The target was the toxin-like protein from Paenibacillus larvae.

Target sequence: MKKFLKSICITMTLAVALSTTALASEAGPNLKATYENSEIERQQSSVEFGQIANTEGGISARSYETMATGESLIYKTPAVTPTLIGTGSTTPKNWKYSTTAQNGLFLFNGGWVGKAIGQKGLGTPGKSSSASSIIYTPGIWRSITNHSVAYSFRIFYAESAKNL

Starting nanobody (VHH), numbered sequentially along the chain: QVQLQESGGGLVQPGGSLRLSCAASGSVSDIVLMGWYRQAPGKQRELVAAIVEDVSTLYADSVKGRFTISRDNAKNTVYLQMNSLKPEDTAVYYCTALIRSSRRFYWGQGTQVTVSS

Here is the predicted structure of the unmutated complex.
Amino acid sequence: MKKFLKSICITMTLAVALSTTALASEAGPNLKATYENSEIERQQSSVEFGQIANTEGGISARSYETMATGESLIYKTPAVTPTLIGTGSTTPKNWKYSTTAQNGLFLFNGGWVGKAIGQKGLGTPGKSSSASSIIYTPGIWRSITNHSVAYSFRIFYAESAKNL
Amino acid sequence: QVQLQESGGGLVQPGGSLRLSCAASGSVSDIVLMGWYRQAPGKQRELVAAIVEDVSTLYADSVKGRFTISRDNAKNTVYLQMNSLKPEDTAVYYCTALIRSSRRFYWGQGTQVTVSS
């Protein structure tokens, strides 16, 4: 079931309509620490996901391996008016696996609000990537990527994220 | 350490085409992004196009459908094919590369593109 992807896609649909006009926001004391200590404080910028039986050693080698690595990164250009660039990639561990990646840039405002969304990258089969960008405004920013890997009628999903 | 060398700028009439090249040298194995920014007189430097992880592309809305970015990984060179050029494309075009490990952007010296009759 693709509820996770639908939820993320709904959250990320605001990307292209957003302007470069920014409202200044100020964090109170310890606000950054509060957000870093949220229930999802452990943001995994690189995540291994998917599960498949390892058949390299023949039928007697019955073990399981992950199928792909998902990664999110975020960068700010050094300029008077910086650009944020969010990147995401899904790297399969086998050339037969199909993957997707969709990256977005999120600003915290009572929750993570999507401000930019990249085009969904496809690897059918193979690696996929997605990138998004926006003119920087002050605040707490996160790059989030939704990942998938698929093979033989099975599909697995993961999210990776990286704070600025 | 990465050094970037641009070429291909110049003067062109509206509707014309130019192809910019940017060769990267030095510690090039760790490049996650290569691309082009531009700065017109009196304006802020803005993203024009970038290629990310060698497969994903970003374009400014003002150049979509007219500009195409590509990369030759063997030469660590990025190209910007600029078609249907307009006077508002006049700017200094800067090549940039983002290095994964250092998280630093490296910049070329810039090449002038002038679109005028």
């Amino acid at each position: 079931m693709k509820k996770f992807l639908k939820s993320i896609c709904i959250t990320m649909t605001l990307a292209v309509a957003l302007s470069t006009t920014a409202l200044a926001s100020e964090a109170g004391p310890n606000l950054k620490a509060t957000y870093e200590n949220s229930e999802i404080e452990r943001q995994q910028s690189s995540v291994e996901f998917g599960q498949i039986a390892n058949t390299e050693g023949g039928i007697s080698a019955r073990s399981y391996e992950t199928m792909a690595t998902g990664e999110s990164l975020i960068y700010k250009t050094p300029a008077v008016t910086p650009t944020l660039i969010g990147t995401g990639s899904t790297t399969p561990k086998n050339w037969k696996y199909s993957t997707t990646a969709q990256n977005g840039l999120f600003l915290f405002n009572g929750g993570w609000v999507g401000k930019a969304i990249g085009q969904k990258g496809l690897g059918t089969p193979g690696k996929s990537s997605s990138a998004s960008s926006i003119i920087y405004t002050p605040g707490i920013w996160r790059s989030i990527t939704n990942h998938s890997v698929a093979y033989s009628f099975r599909i697995f999903y993961a999210e990776s994220a990286k704070n600025l | 350490q990465v050094q970037l060398q641009e070429s291909g700028g110049g003067l062109v009439q509206p509707g014309g085409s130019l192809r910019l090249s940017c060769a990267a040298s030095g510690s090039v194995s760790d490049i996650v992004l290569m691309g082009w920014y531009r700065q017109a007189p009196g304006k802020q430097r803005e993203l024009v196009a970038a290629i990310v992880e060698d497969v994903s592309t970003l374009y400014a809305d003002s150049v979509k459908g007219r500009f195409t970015i590509s990369r030759d990984n063997a030469k660590n060179t990025v190209y910007l094919q600029m078609n249907s050029l307009k006077p508002e494309d006049t700017a200094v075009y800067y090549c940039t590369a983002l290095i994964r490990s250092s998280r630093r952007f490296y910049w070329g010296q810039g090449t002038q593109v002038t679109v005028s009759s």

All structures and binding effects described here were computed, and none was measured.

In the first round, variant S56G gave a loss in predicted affinity. The swap removed a small hydroxyl side chain from CDR2 and probably made the loop more flexible. Neither version could be placed reliably on the target, so no contact explained the loss, and Ser56 stayed.

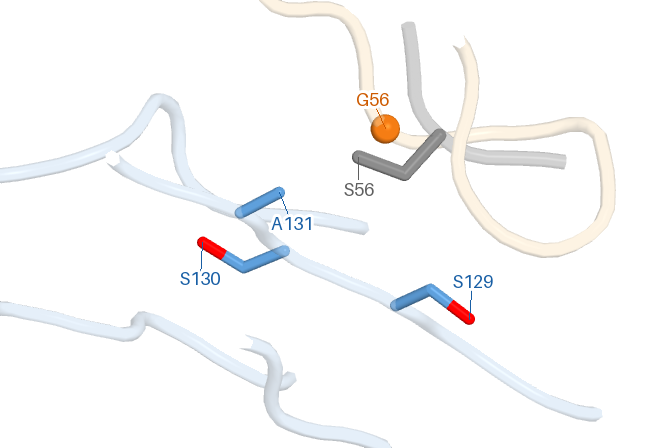
S56G near target Ser129, Ser130 and Ala131, with the old side chain in gray, the new one in orange and target residues in blue. Throughout, dashed lines are the polar contacts of just the one model drawn; the text follows the consensus of the predictions, so the two can differ.

As for R103T, the binder ended up binding worse in the prediction. A long, positively charged CDR3 side chain gave way to a short, neutral one. With the binding mode uncertain both before and after, the cause remained unknown, and Arg103 was kept.

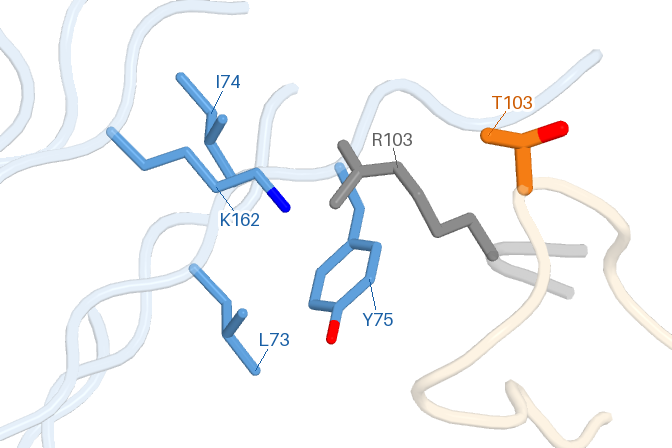
R103T with target Leu73, Ile74, Tyr75 and Lys162.

V52P in the binder was expected to lower affinity for the target. Proline restricts the backbone and removes an amide hydrogen, which may have suited this part of CDR2 poorly, although there was still no dependable complex to check that against. The starting design remained the parent sequence.

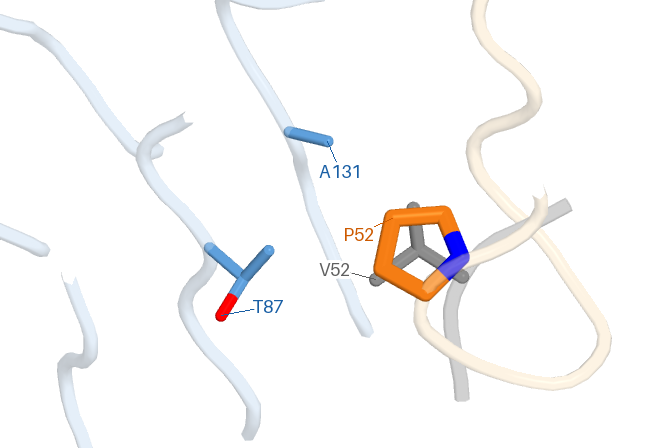
V52P with target Thr87 and Ala131.

Variant L33E brought a gain in predicted affinity. With leucine at this CDR1 position the binder had no settled placement, whereas with glutamate it took up a defined one, in which Glu33 lay against target Tyr75 and formed a hydrogen bond to it. A carboxylate can accept a bond from a tyrosine hydroxyl and leucine cannot, which plausibly helped fix the binder's orientation. The swap entered the parent sequence.

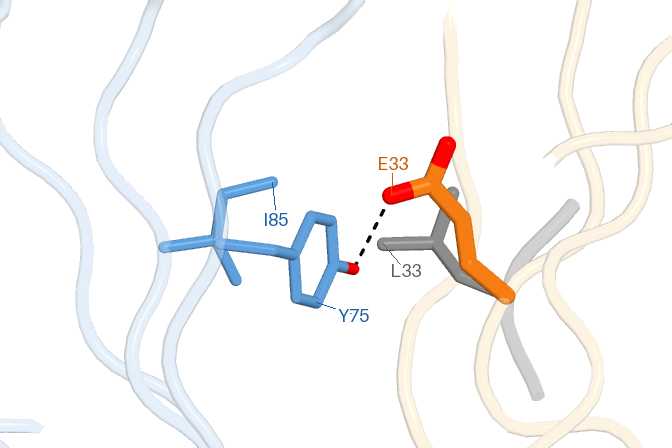
L33E with target Tyr75 and Ile85.

With R100V, the modelled binder ended up binding far worse. In the parent sequence, Arg100 of CDR3 made a salt bridge with target Glu71 and rested on target Leu73, despite lying close to the positive charge of target Lys127. Valine has neither the charge nor the reach for that bridge, and the variant lost its defined placement. The arginine's contacts appeared to outweigh any repulsion from the lysine, and it was retained.

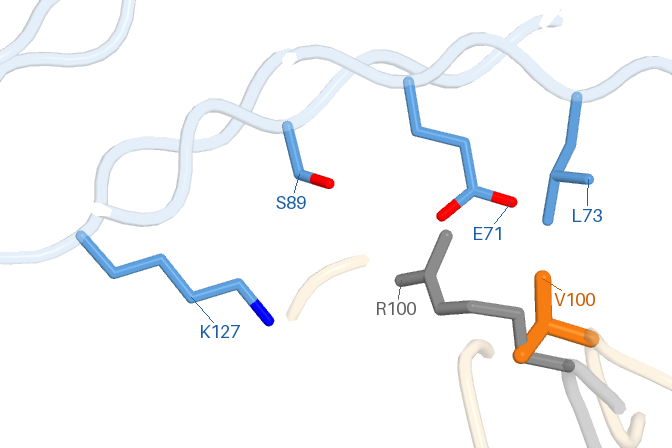
R100V laid onto the parent's pose, with target Glu71, Leu73 and Lys127.

E53I was expected to lower affinity sharply. Glu53 in CDR2 had touched target Thr87 and Ser129, with a backbone hydrogen bond to the serine, and the isoleucine variant yielded no trustworthy complex. A branched hydrocarbon was probably a poor match for these two hydroxyl-bearing residues. The swap was dropped.

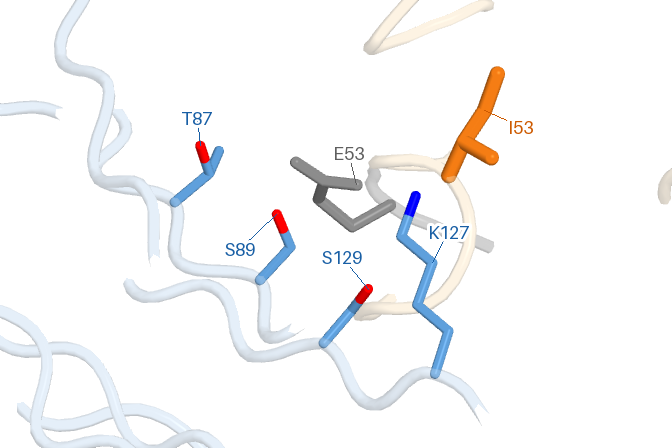
E53I laid onto the parent's pose, with target Thr87, Lys127 and Ser129.

Variant E33M showed a large loss in predicted affinity. Methionine is about as long as glutamate but is a poor partner for the hydrogen bond to target Tyr75, and the binder's position became uncertain again. Leucine and methionine had now behaved alike here, suggesting that the polar tip mattered more than simply filling the space. Glu33 stayed.

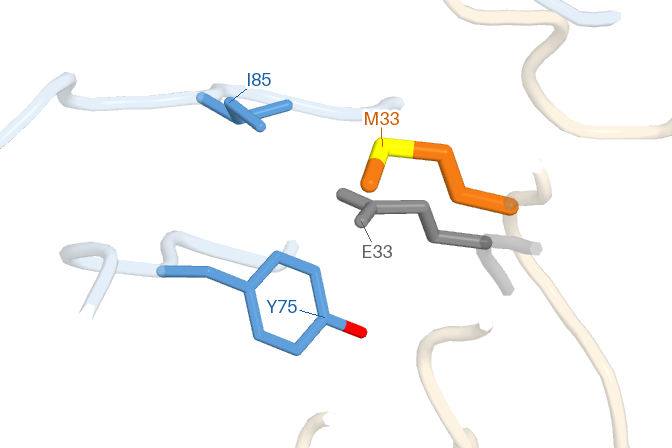
E33M with target Tyr75 and Ile85.

As for L58Y, the binder was predicted to bind much worse. Leu58 in CDR2 had sat against target Ile85 and Ser133, and with tyrosine there no reliable arrangement emerged. The larger, rigid ring may not have fitted where the leucine did, so the parent sequence was unchanged.

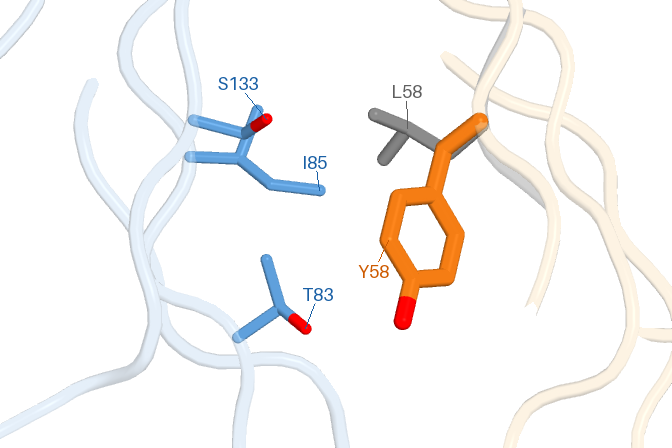
L58Y superposed on the parent's pose, with target Thr83, Ile85 and Ser133.

E53S in the binder was expected to reduce affinity greatly. Glutamate's contacts with target Thr87 and Ser129 gave way to an unresolved binding mode. Because a small polar residue fared much as isoleucine had, hydrophobicity alone could not explain the trouble at this position. The length or the charge of glutamate seemed the likelier requirement, and it was kept.

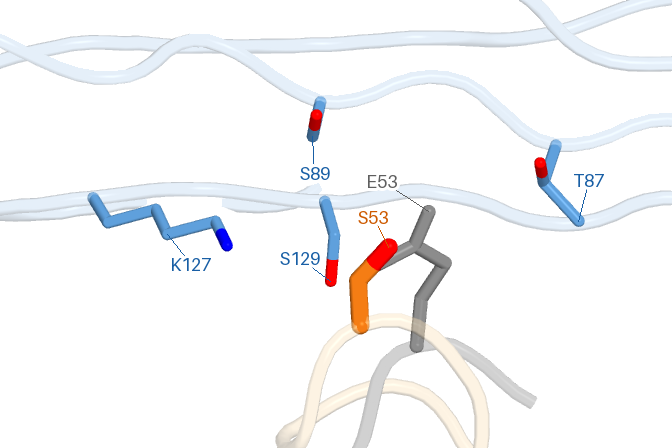
E53S with target Thr87, Lys127 and Ser129.

Variant V52I gave a gain in predicted affinity. Val52 had contacted target Ile85, Thr87 and Ala131, while isoleucine, larger by one carbon, kept only the two nonpolar partners, Ile85 and Ala131. Other CDR2 contacts shifted too: binder Val55 reached target Ser130, and binder Leu58 exchanged target Ile85 for Thr83. The benefit may have come from a snugger hydrophobic fit, from the resettling of the loop, or from both. Ile52 was carried forward.

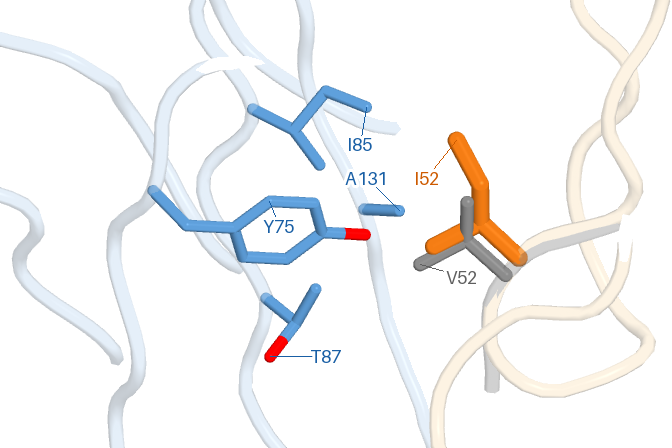
V52I with target Ile85, Thr87 and Ala131.

With F105Y, the binder ended up binding better in the model. Phe105 in CDR3 had lain against target Tyr75 and Pro78, where a strand runs into a loop. Tyrosine preserved both contacts and added target Thr77, while binder Arg103 came into contact with target Leu73. The hydroxyl probably extended a well-placed ring toward a polar neighbor, although no hydrogen bond from it was seen. Tyr105 joined the parent sequence.

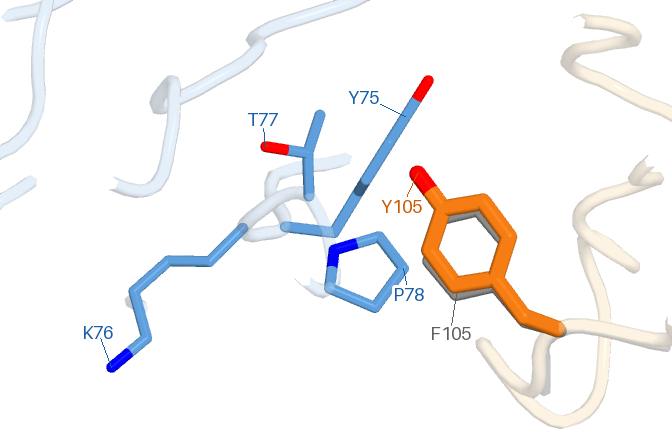
F105Y with target Tyr75, Thr77 and Pro78.

Y105K was expected to lower affinity severely. The tyrosine had spanned target Tyr75, Thr77 and Pro78, and the lysine variant could not be positioned with any certainty. Aromatic rings offer a broad face to tyrosine and proline, which a thin, flexible, charged chain presumably could not replace. The swap was discarded.

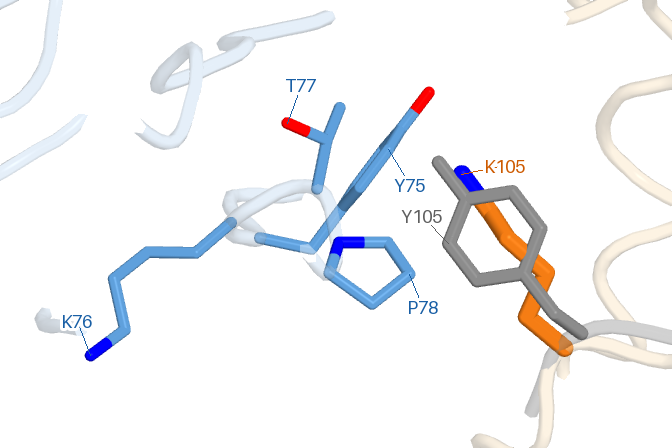
Y105K with target Tyr75, Lys76, Thr77 and Pro78.

Variant I52Y suffered a large loss in predicted affinity. Isoleucine had fitted against target Ile85 and Ala131, but tyrosine left the binder without a dependable position. Either the bulk of the ring or its hydroxyl could have been unwelcome on this nonpolar patch, and this round alone did not separate the two. Ile52 remained.

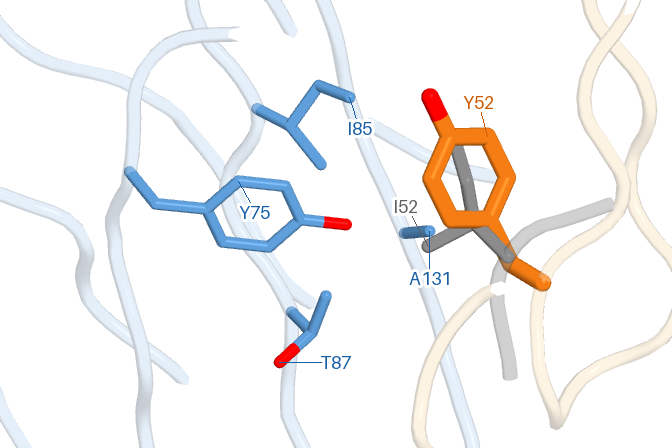
I52Y laid onto the parent's pose, with target Tyr75, Ile85, Thr87 and Ala131.

As for I52F, computed binding ended up far worse than for the parent sequence. Replacing the isoleucine that met target Ile85 and Ala131 again left the complex undefined. Phenylalanine has no hydroxyl, so ring size or shape became the more likely explanation for both aromatic swaps. The site seemed to have room for one carbon more than valine but not for an aromatic ring, and isoleucine was kept.

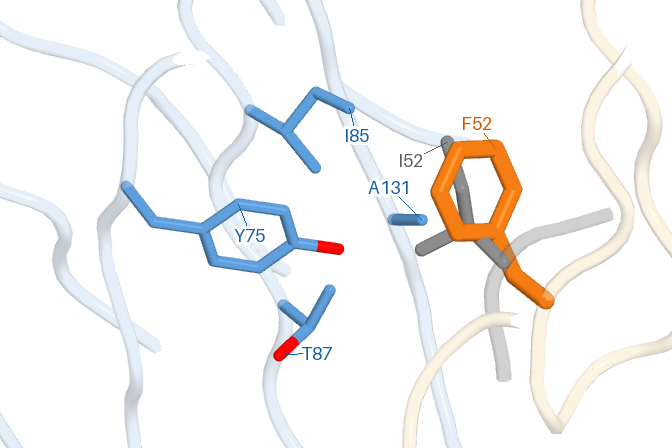
I52F with target Tyr75, Ile85, Thr87 and Ala131.

E53K in the binder was expected to cut affinity steeply. In this parent sequence Glu53 still lay against target Thr87 and Ser129, though without its earlier backbone hydrogen bond, and the lysine variant found no convincing placement. Lysine is long and polar, so together with isoleucine and serine it pointed toward a need for negative charge. Glu53 made no salt bridge, however, and its contacts did not fully explain such sensitivity. It stayed in place.

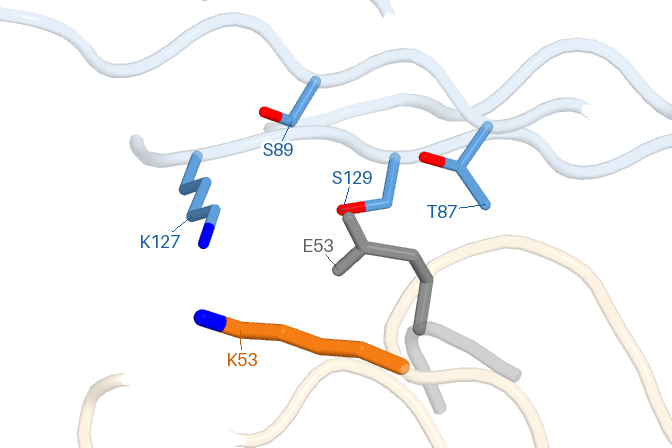
E53K superposed on the parent's pose, with target Thr87, Lys127 and Ser129.

Variant L98F produced a gain in predicted affinity. Both leucine and phenylalanine at this CDR3 position touched target Tyr75, but the aromatic ring may have matched the tyrosine's surface better. Nearby, binder Val32 gained a contact with target Tyr75 and binder Arg100 was once more against target Leu73. In exchange, binder Leu58 left target Thr83 and binder Arg103 left target Leu73, so the benefit could also have reflected a wider adjustment. Phe98 was adopted.

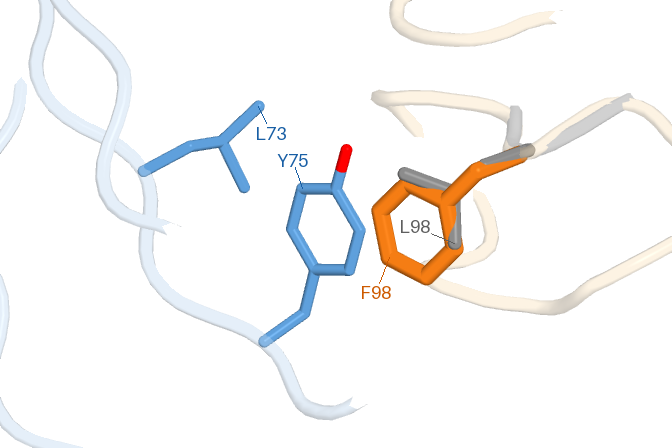
L98F with target Leu73 and Tyr75.

With R103I, the binder was predicted to bind worse. Arg103 had donated a hydrogen bond to the backbone of target Ile74 while sitting near the like charge of target Lys162. Isoleucine lost that bond and only grazed the lysine, and binder Arg100 also came away from target Leu73. Relief of the charge repulsion apparently did not repay those losses. That reading agreed with the earlier result for threonine, another short, branched residue, and Arg103 was retained.

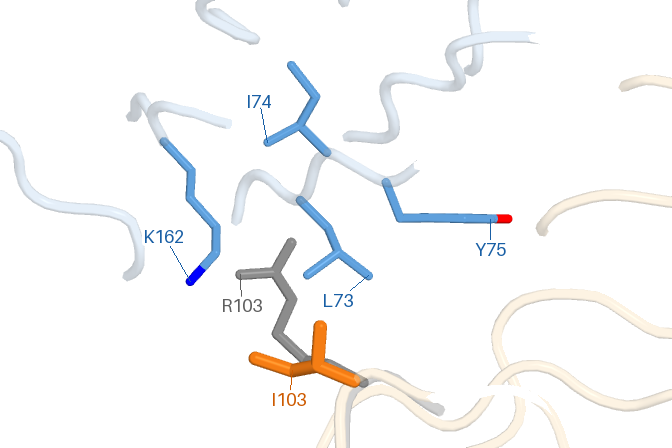
R103I with target Leu73, Ile74 and Lys162.

The best design overall was L33E+V52I+L98F+F105Y. It was predicted to bind far better than the starting nanobody, and its interface was modelled with confidence.

Final sequence: QVQLQESGGGLVQPGGSLRLSCAASGSVSDIVEMGWYRQAPGKQRELVAAIIEDVSTLYADSVKGRFTISRDNAKNTVYLQMNSLKPEDTAVYYCTAFIRSSRRYYWGQGTQVTVSS

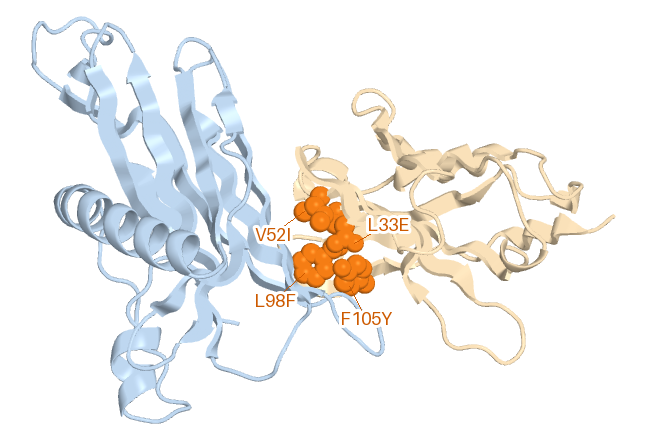
The whole final complex, with the target in pale blue, the binder in pale orange and the side chains that differ from the start as orange spheres.

Taken together, the predictions favored a binder built around target Tyr75, with Glu33 supplying a hydrogen bond and Val32, Phe98 and Tyr105 packed around it. Aromatic side chains were preferred at binder positions 98 and 105, where Tyr105 also reached target Thr77 and Pro78. The nanobody's framework covered the same loop, with Tyr37 and Trp107 on target Pro78 and Gln44 on target Val80, although no round tested those residues. Arginine was favored at binder position 100, for its salt bridge to target Glu71, and at 103, for its bond to the backbone of target Ile74, even with a target lysine near each.

In CDR2, the predictions favored a medium-sized branched side chain, Ile52, against target Ile85 and Ala131, and the acidic Glu53 beside target Thr87 and Ser129. They argued against aromatic rings or proline at binder position 52, isoleucine, serine or lysine at 53, glycine at 56 and tyrosine at 58. In the other loops, the choices they disfavored were a hydrophobic residue at 33, lysine in place of the ring at 105, and the exchange of either arginine for a short, neutral side chain.